Substitutions in a minibinder against a bacterial DUF1801 domain-containing protein

Target sequence: MKKTILMDKYPVFNLTIDKSECKYTTMQAIIEDLCAKIEAHPIAKFIAIFDHYAHTKNINGEIAPEILDAKNIVFCFGAAIPNSKILAVRPRSIGLCETKDQFVIDFLEAPKEELHALMETWAKSLVNACIKE

Starting binder sequence: QRRISIEREATLEEARIMYDMAKKNFKNVSPESLQQLKDIYDELAEMVKSGDVSDAEFNAKRNEFYAQNKVLKDEEREALRQQ

Predicted complex (target, then binder):
């Protein structure tokens, strides 16, 4: 995945997958796969799918013309509430976007390395392609 | 010259991380259930290493891993409910 600092503050991890190299052909199949991975996790909790595209359309908001669909997979890894400020950074979201030829996955860097590494494996597992040894 | 599947390598790494998390976080599960999860992981690792398995065979083993991890999750949840 590629790391980008959004608005000079937010470490975003991106994976852009050509539809021809994706394991799945639809946004819904990708969502179902990622939700299954969340539900398989020892402590993670799936919360909701936010239909960001429909929301933005309903408020007559601007959508970049290349974006055909956009969803947020909302979930939480939190095992404890050590203080109130932790609620500002939980729950977490995986952004999933569809364009004409691609599926695009974006999420913020997770503070725990083990969790972040796991989220990267979820995104990479959607890539139906090979590299040479 | 072998080809390395991006999907299968990522799935194996996912399974490794999930096994490590299960071992760390599931304190009230049977040793047999945890060993079964490890055995399924080892089979996945061999499938990725050899490369001689179909996608259907690989996906079935991956789904077996997820199912066993859910068994552990349900055992832990039930043990905590009885406390």
């Amino acid at each position: 995945m590629k790391k980008t600092i959004l608005m000079d503050k937010y470490p975003v991890f991106n994976l852009t997958i050509d539809k021809s190299e994706c394991k799945y052909t639809t946004m819904q199949a990708i969502i179902e796969d990622l939700c299954a991975k969340i539900e398989a996790h020892p402590i993670a909790k799936f919360i909701a799918i936010f239909d960001h595209y429909a929301h933005t359309k309903n408020i007559n908001g601007e959508i970049a013309p290349e974006i055909l669909d956009a969803k947020n997979i909302v979930f939480c890894f939190g095992a404890a509430i050590p203080n109130s400020k932790i609620l500002a950074v939980r729950p977490r979201s995986i952004g999933l976007c569809e364009t004409k030829d691609q599926f695009v996955i974006d999420f913020l860097e997770a503070p725990k390395e083990e969790l972040h590494a796991l989220m990267e494996t979820w995104a990479k597992s959607l890539v139906n392609a090979c590299i040479k040894e | 010259q072998r080809r390395i599947s991006i999907e299968r390598e990522a799935t194996l790494e996912e399974a490794r991380i999930m096994y490590d998390m299960a071992k760390k976080n599931f304190k009230n599960v049977s040793p047999e259930s945890l060993q079964q999860l490890k055995d399924i992981y080892d089979e996945l690792a061999e499938m990725v290493k050899s490369g001689d398995v179909s996608d259907a065979e690989f996906n079935a083993k991956r789904n077996e891993f997820y199912a066993q991890n859910k068994v552990l999750k349900d055992e832990e949840r039930e043990a905590l409910r009885q406390q």

Every structure and outcome here is a computed view of the interface, not a laboratory measurement.

Q: I'm planning to introduce E7F. What happens to predicted binding?

A: It increases, and this variant becomes the working design. The binder's Glu7, in its first helix, forms a salt bridge with target Lys23. Phe7 gives that up but still touches target Lys23 and Ser125 and keeps the backbone hydrogen bond to Val127. The ring may suit the hydrocarbon part of the lysine. Other contacts also shift, including a new salt bridge from binder Lys24 to target Glu114, so the gain may not be purely local.

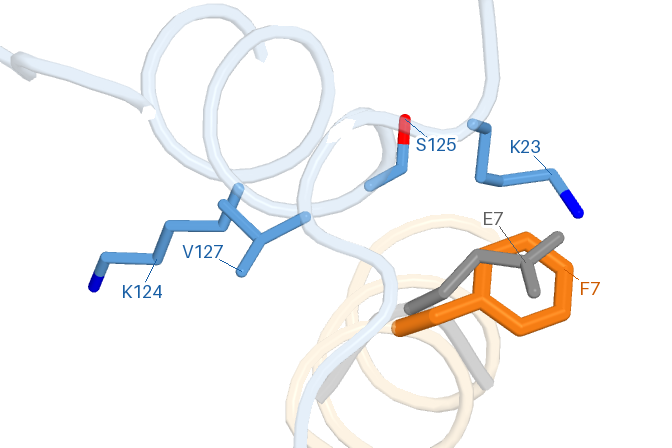
E7F near target Lys23, Ser125 and Val127, with the old side chain gray, the new one orange and target residues blue. Throughout, dashed lines are the polar contacts of just the one model drawn; the text follows the consensus of the predictions, so the two can differ.

Q: Would ordering I4V give me a better binder?

A: No, a roughly equivalent one is predicted, so Ile4 stays. In the binder's short strand, valine keeps the backbone hydrogen bond to target Ile131 and the contact with Glu133, but no longer nestles against Ile131. Backbone pairing seems to matter more here than one methyl group.

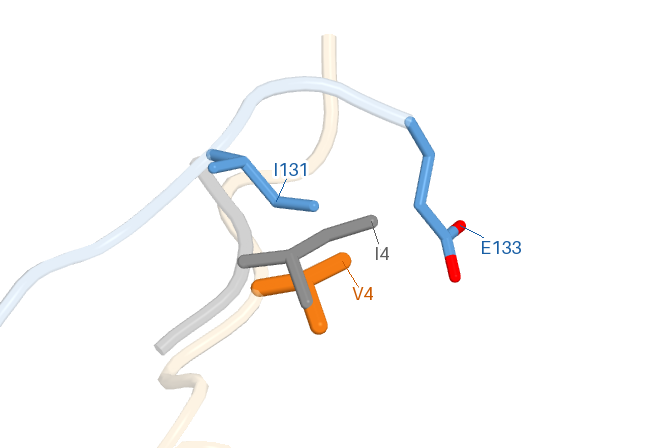
I4V beside target Ile131 and Glu133.

Q: In which direction does E14L/F26Y shift affinity?

A: Downward; predicted affinity drops sharply, and the binder cannot be placed reliably. Binder Glu14, in the first helix, pairs with target Lys37 beside Thr121 and Trp122, while Phe26, in the following loop, rests on target Pro42. Leucine cannot form the salt bridge and tyrosine adds a hydroxyl at a nonpolar contact. Either could be responsible.

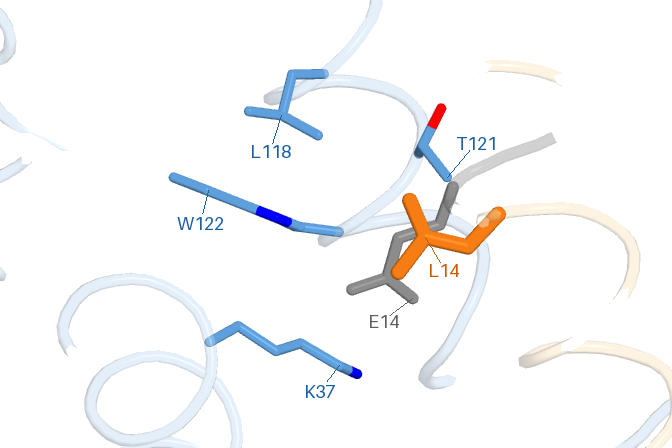
E14L among target Lys37, Leu118, Thr121 and Trp122.

Q: What impact does I6M/E14W have on binding strength?

A: Predicted strength falls greatly, with no dependable model of the complex. Binder Ile6, at the start of the first helix, sits against target Val127, Ala129 and Ile131. Flexible methionine may fit that nonpolar patch less snugly, while tryptophan at 14 adds bulk and removes the charge facing target Lys37.

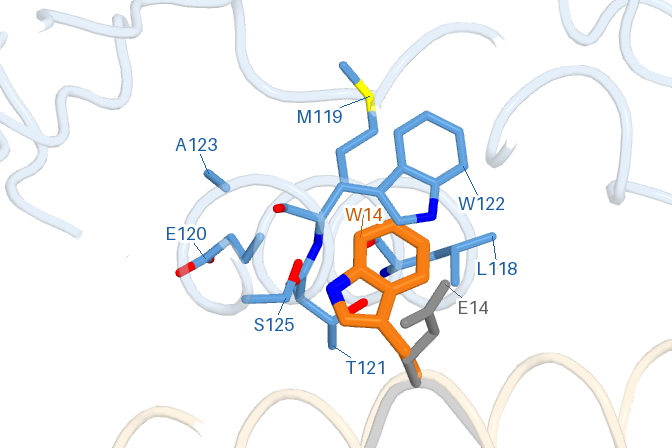
E14W laid onto the earlier pose, near target Leu118, Thr121 and Trp122.

Q: Suppose I introduce E13D/E14T. What happens to binding?

A: It is predicted to decrease greatly, and the binder's position becomes uncertain. Both glutamates touch target Thr121 in the working design. Shorter side chains may not reach as well, and threonine cannot form the salt bridge with target Lys37. Both newcomers also favor helices less than glutamate does.

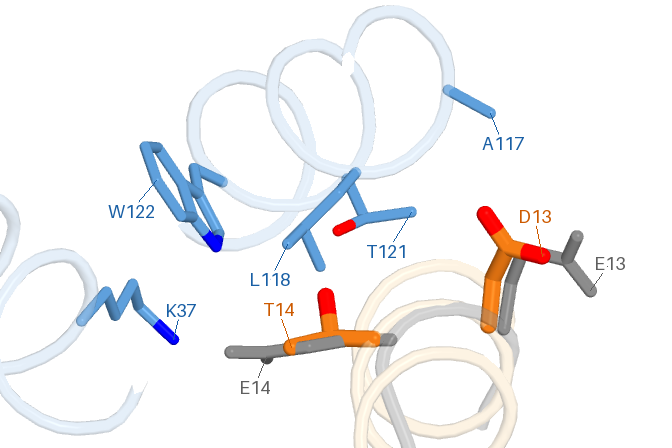
E13D/E14T laid onto the earlier pose, near target Lys37, Thr121 and Trp122.

Q: Would ordering M21S/F26L improve on what I have?

A: Yes, a better binder is predicted, and it becomes the working design. Met21, in the first helix, touches target His41, Pro42, Glu114 and Leu118; serine trades these contacts for a hydrogen bond to Glu114. Leu26 keeps the contact with Pro42. Binder Glu14 also gains a hydrogen bond to target Trp122, and Met18 regains contact with target Ala40. Smaller side chains may let the helix settle better, though neither substitution can be credited alone.

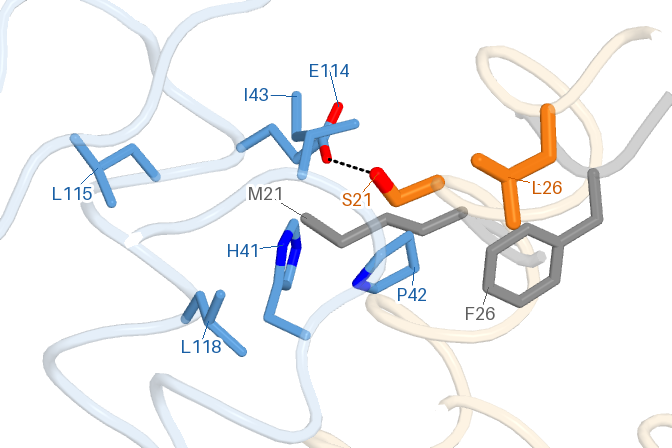
M21S/F26L near target His41, Pro42, Glu114 and Leu118.

Q: Which way does E14D/N59V move affinity?

A: Downward, and steeply in the prediction. Binder Glu14 engages target Lys37, Leu118 and Trp122, whereas Asp14 holds no consistent contact. Asn59, in the third helix, only grazes target Lys23, and valine finds no lasting partner. Binder Tyr66 also loses its hydrogen bond to Lys37. Aspartate keeps the charge, so reach may matter at 14, although valine could contribute to the loss.

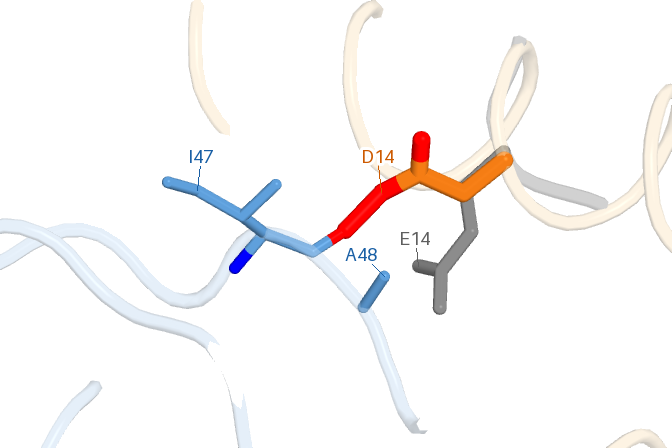
E14D with the old binder laid onto the new pose, near target Ile47 and Ala48.

Q: How does S5T/K24E affect binding strength?

A: Computed strength decreases greatly, and no trustworthy arrangement emerges. Ser5, in the binder's strand, only brushes target Ala129 and Cys130. Lys24, late in the first helix, forms a salt bridge with target Glu114. Turning that attraction into repulsion is a plausible cause, but the threonine's share is unknown.

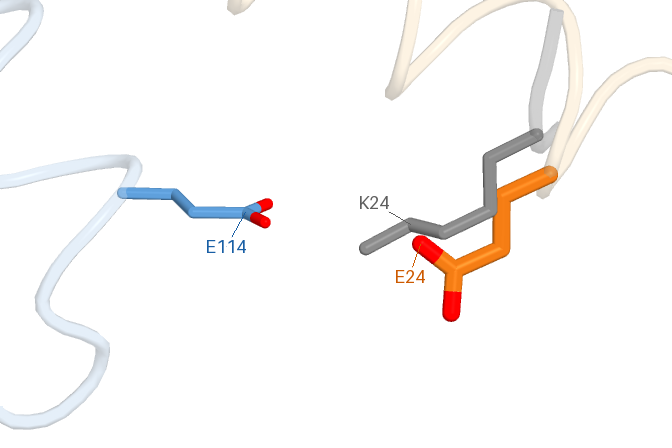
K24E beside target Glu114.

Q: I'm planning to introduce S5T/N25Y. What happens to binding?

A: Predicted binding decreases greatly. At the end of the first helix, Asn25 touches target Ile43, and tyrosine reaches Ala79 as well. However, the binder shifts. Thr5 has no stable contact, and binder Arg2 and Ile4 lose their backbone hydrogen bonds to target Glu133 and Ile131. The lost strand pairing may outweigh the added contact.

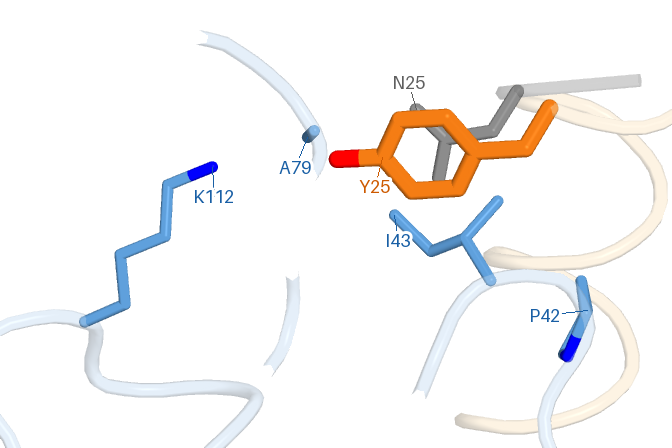
N25Y near target Pro42, Ile43, Ala79 and Lys112.

Q: Would ordering I6D/Y66W give me a better binder?

A: No, a far worse one is predicted, with no reliable placement. Aspartate puts a charge where Ile6 meets target Val127, Ala129 and Ile131, a likely poor match. In the third helix, tryptophan removes the hydroxyl that Tyr66 offers target Lys37 and adds bulk beside Ala40. The two effects cannot be separated.

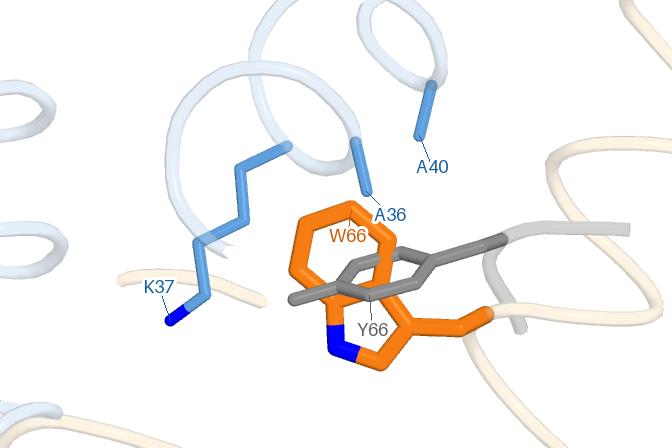
Y66W near target Ala36, Lys37 and Ala40.

Q: In which direction does I6L/E13K shift affinity?

A: Downward; modelled affinity drops sharply and the complex is left unresolved. Leucine is as nonpolar as Ile6 but branches differently, which may spoil the fit against target Val127 and Ile131. Lysine reverses the charge of the binder residue touching target Thr121. Either might account for the drop.

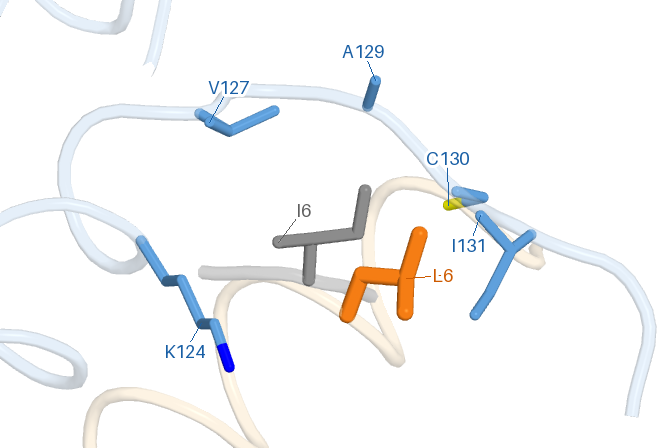
I6L laid onto the earlier pose, near target Lys124, Val127, Ala129 and Ile131.

Q: What impact does N25Y alone have on binding strength?

A: Predicted strength decreases greatly. Tyr25 again adds target Ala79 to the Ile43 contact, the binder again shifts, and the strand's backbone bonds to target Ile131 and Glu133 disappear. In this working design, the tyrosine is therefore enough to cause the loss without S5T.

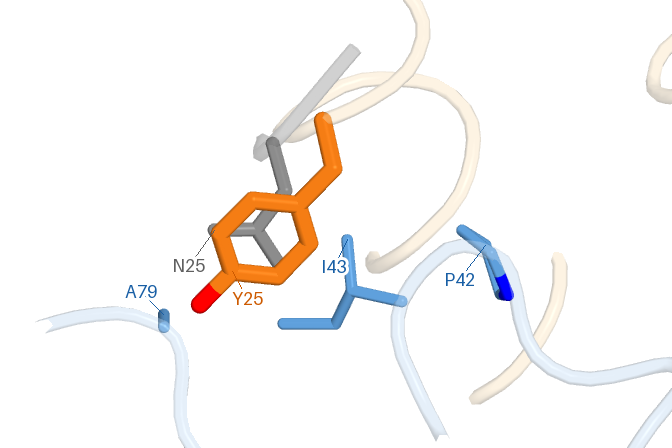
N25Y near target Pro42, Ile43 and Ala79.

Q: Suppose I introduce R2Q/E13Q. What happens to binding?

A: It is expected to decrease greatly, with no convincing bound arrangement. Arg2, near the binder's N-terminus, bonds to target Glu133 through its backbone, which glutamine could also do. Gln13 is close in size to the glutamate touching target Thr121. Both substitutions remove a charge, but the contacts do not explain so large a loss.

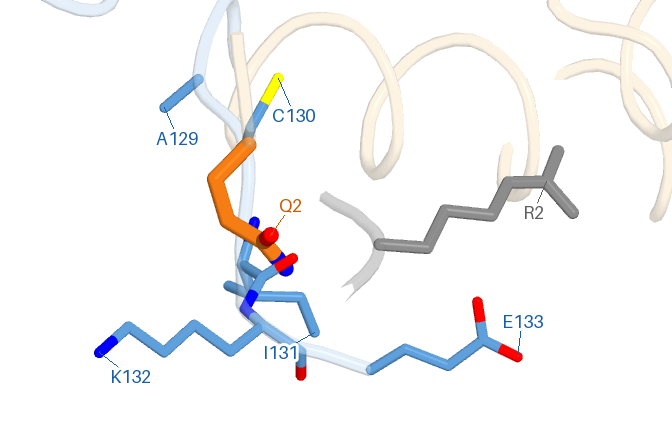
R2Q laid onto the earlier pose, near target Ile131, Lys132 and Glu133.

Q: Would ordering N59F give me a better binder?

A: No, it is predicted to be far worse. Where Asn59 skims target Lys23, phenylalanine instead lies against target Ile131 and Glu133, the partners of the binder's strand. Binder Arg2 and Ile4 lose their backbone bonds to them, suggesting that in this variant the ring competes with the strand.

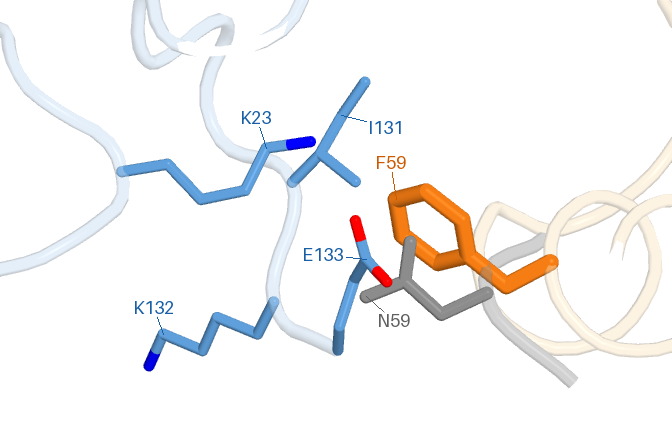
N59F near target Lys23, Ile131 and Glu133.

Q: Which way does N69T move affinity?

A: Downward; predicted affinity falls steeply and the binder has no well-defined position. Asn69, in the third helix, touches target Pro42. Threonine branches close to the backbone and may fit that spot or the helix poorly, but this modest contact does not explain the size of the drop.

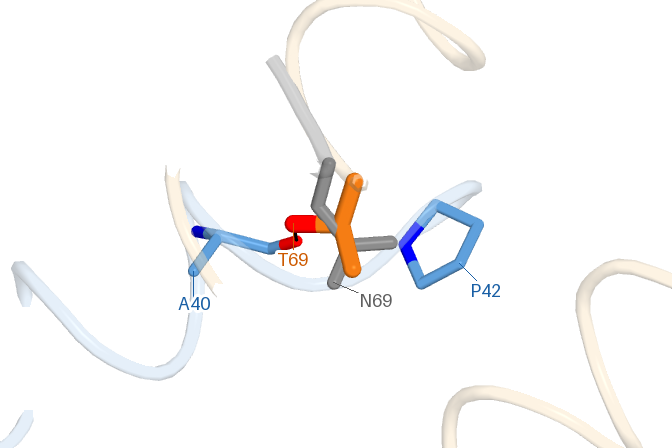
N69T beside target Ala40 and Pro42.

Q: How does N25Y/N59F affect binding strength?

A: Predicted strength increases, and this variant becomes the working design, although each substitution alone is far worse. Tyr25 again touches target Ile43 and Ala79, but Phe59 now rests against target Lys23 and the strand pairing survives. Binder Ser21, Tyr66 and Lys70 gain contacts with target Pro42, Lys37 and Glu39, respectively. Perhaps the two rings, at opposite ends of the interface, together support an orientation that neither holds alone.

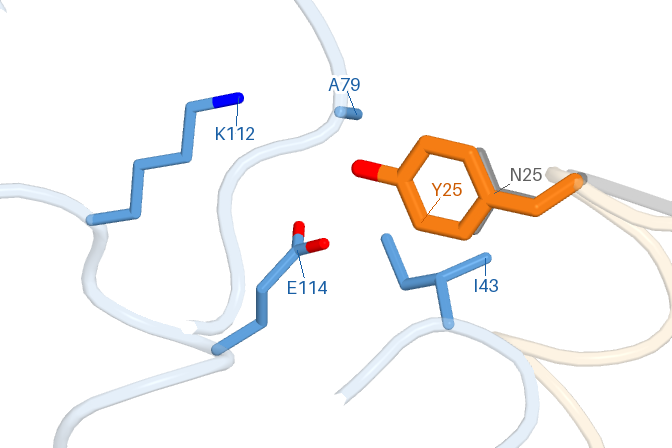
N25Y near target Ile43, Ala79, Lys112 and Glu114.

Q: I'm planning to introduce E14L/N69S. What happens to binding?

A: Predicted binding decreases greatly. Leu14 still touches target Lys37 and Trp122, but cannot make glutamate's salt bridge to the first or hydrogen bond to the second. Ser69 gains a hydrogen bond to the backbone of target Ala40, which Asn69 only brushes. The lost polar bonds at 14 are the likelier cause, though serine is not tested alone.

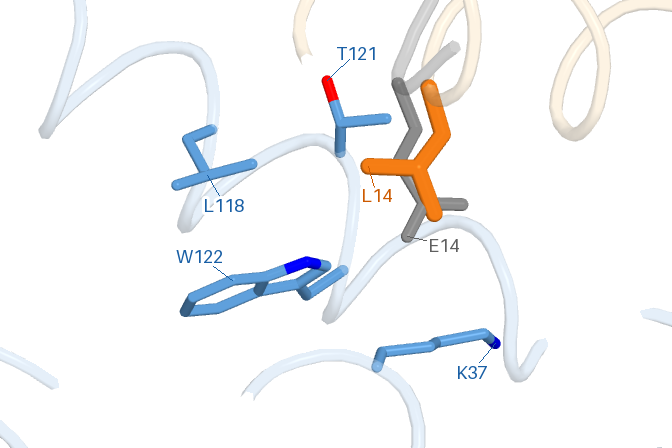
E14L among target Lys37, Leu118, Thr121 and Trp122.

Q: Would ordering R3M/E13N improve on what I have?

A: No, a far worse binder is predicted, one that cannot be positioned with confidence. Arg3, in the strand, lies against target Cys130, and Glu13 against target Thr121. Both substitutions remove a charge, and asparagine also shortens the reach at 13. The contacts do not show which matters more.

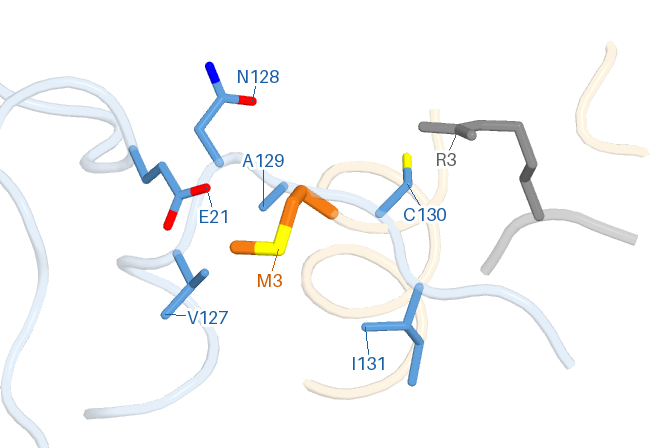
R3M laid onto the earlier pose, near target Glu21, Val127 and Cys130.

The best design overall carries E7F/M21S/N25Y/F26L/N59F. It is predicted to bind far better than the starting binder, and its interface is modelled with confidence.

Final binder sequence: QRRISIFREATLEEARIMYDSAKKYLKNVSPESLQQLKDIYDELAEMVKSGDVSDAEFFAKRNEFYAQNKVLKDEEREALRQQ

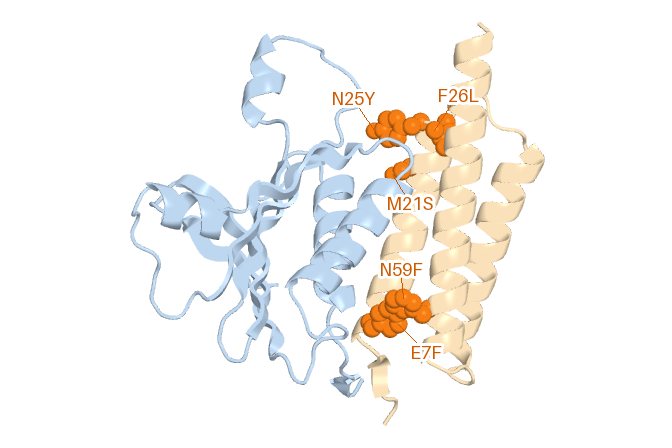
The final complex, with the target pale blue, the binder pale orange and side chains that differ from the start as orange spheres.

The predictions favor a binder whose residues 2, 4, 6 and 7 pair through the backbone with target Glu133, Ile131, Ala129 and Val127. Position 4 accepts isoleucine or valine, Ile6 covers a nonpolar patch, and phenylalanine beats glutamate at 7, beside target Lys23.

In the middle, they favor Glu14, with the length and charge to engage target Lys37 and Trp122, supported by Tyr66 and with Asn69 retained. Every variant altering binder Ile6, Glu13 or Glu14 fares far worse, though each also carries a second substitution.

At the far end, they favor the smaller Ser21 and Leu26 together near target Pro42, and a positive Lys24 facing target Glu114. The aromatic Tyr25 and Phe59 help only as a pair. The predictions argue against adding either ring alone, threonine at 69, and gaining side-chain contacts at the expense of strand pairing.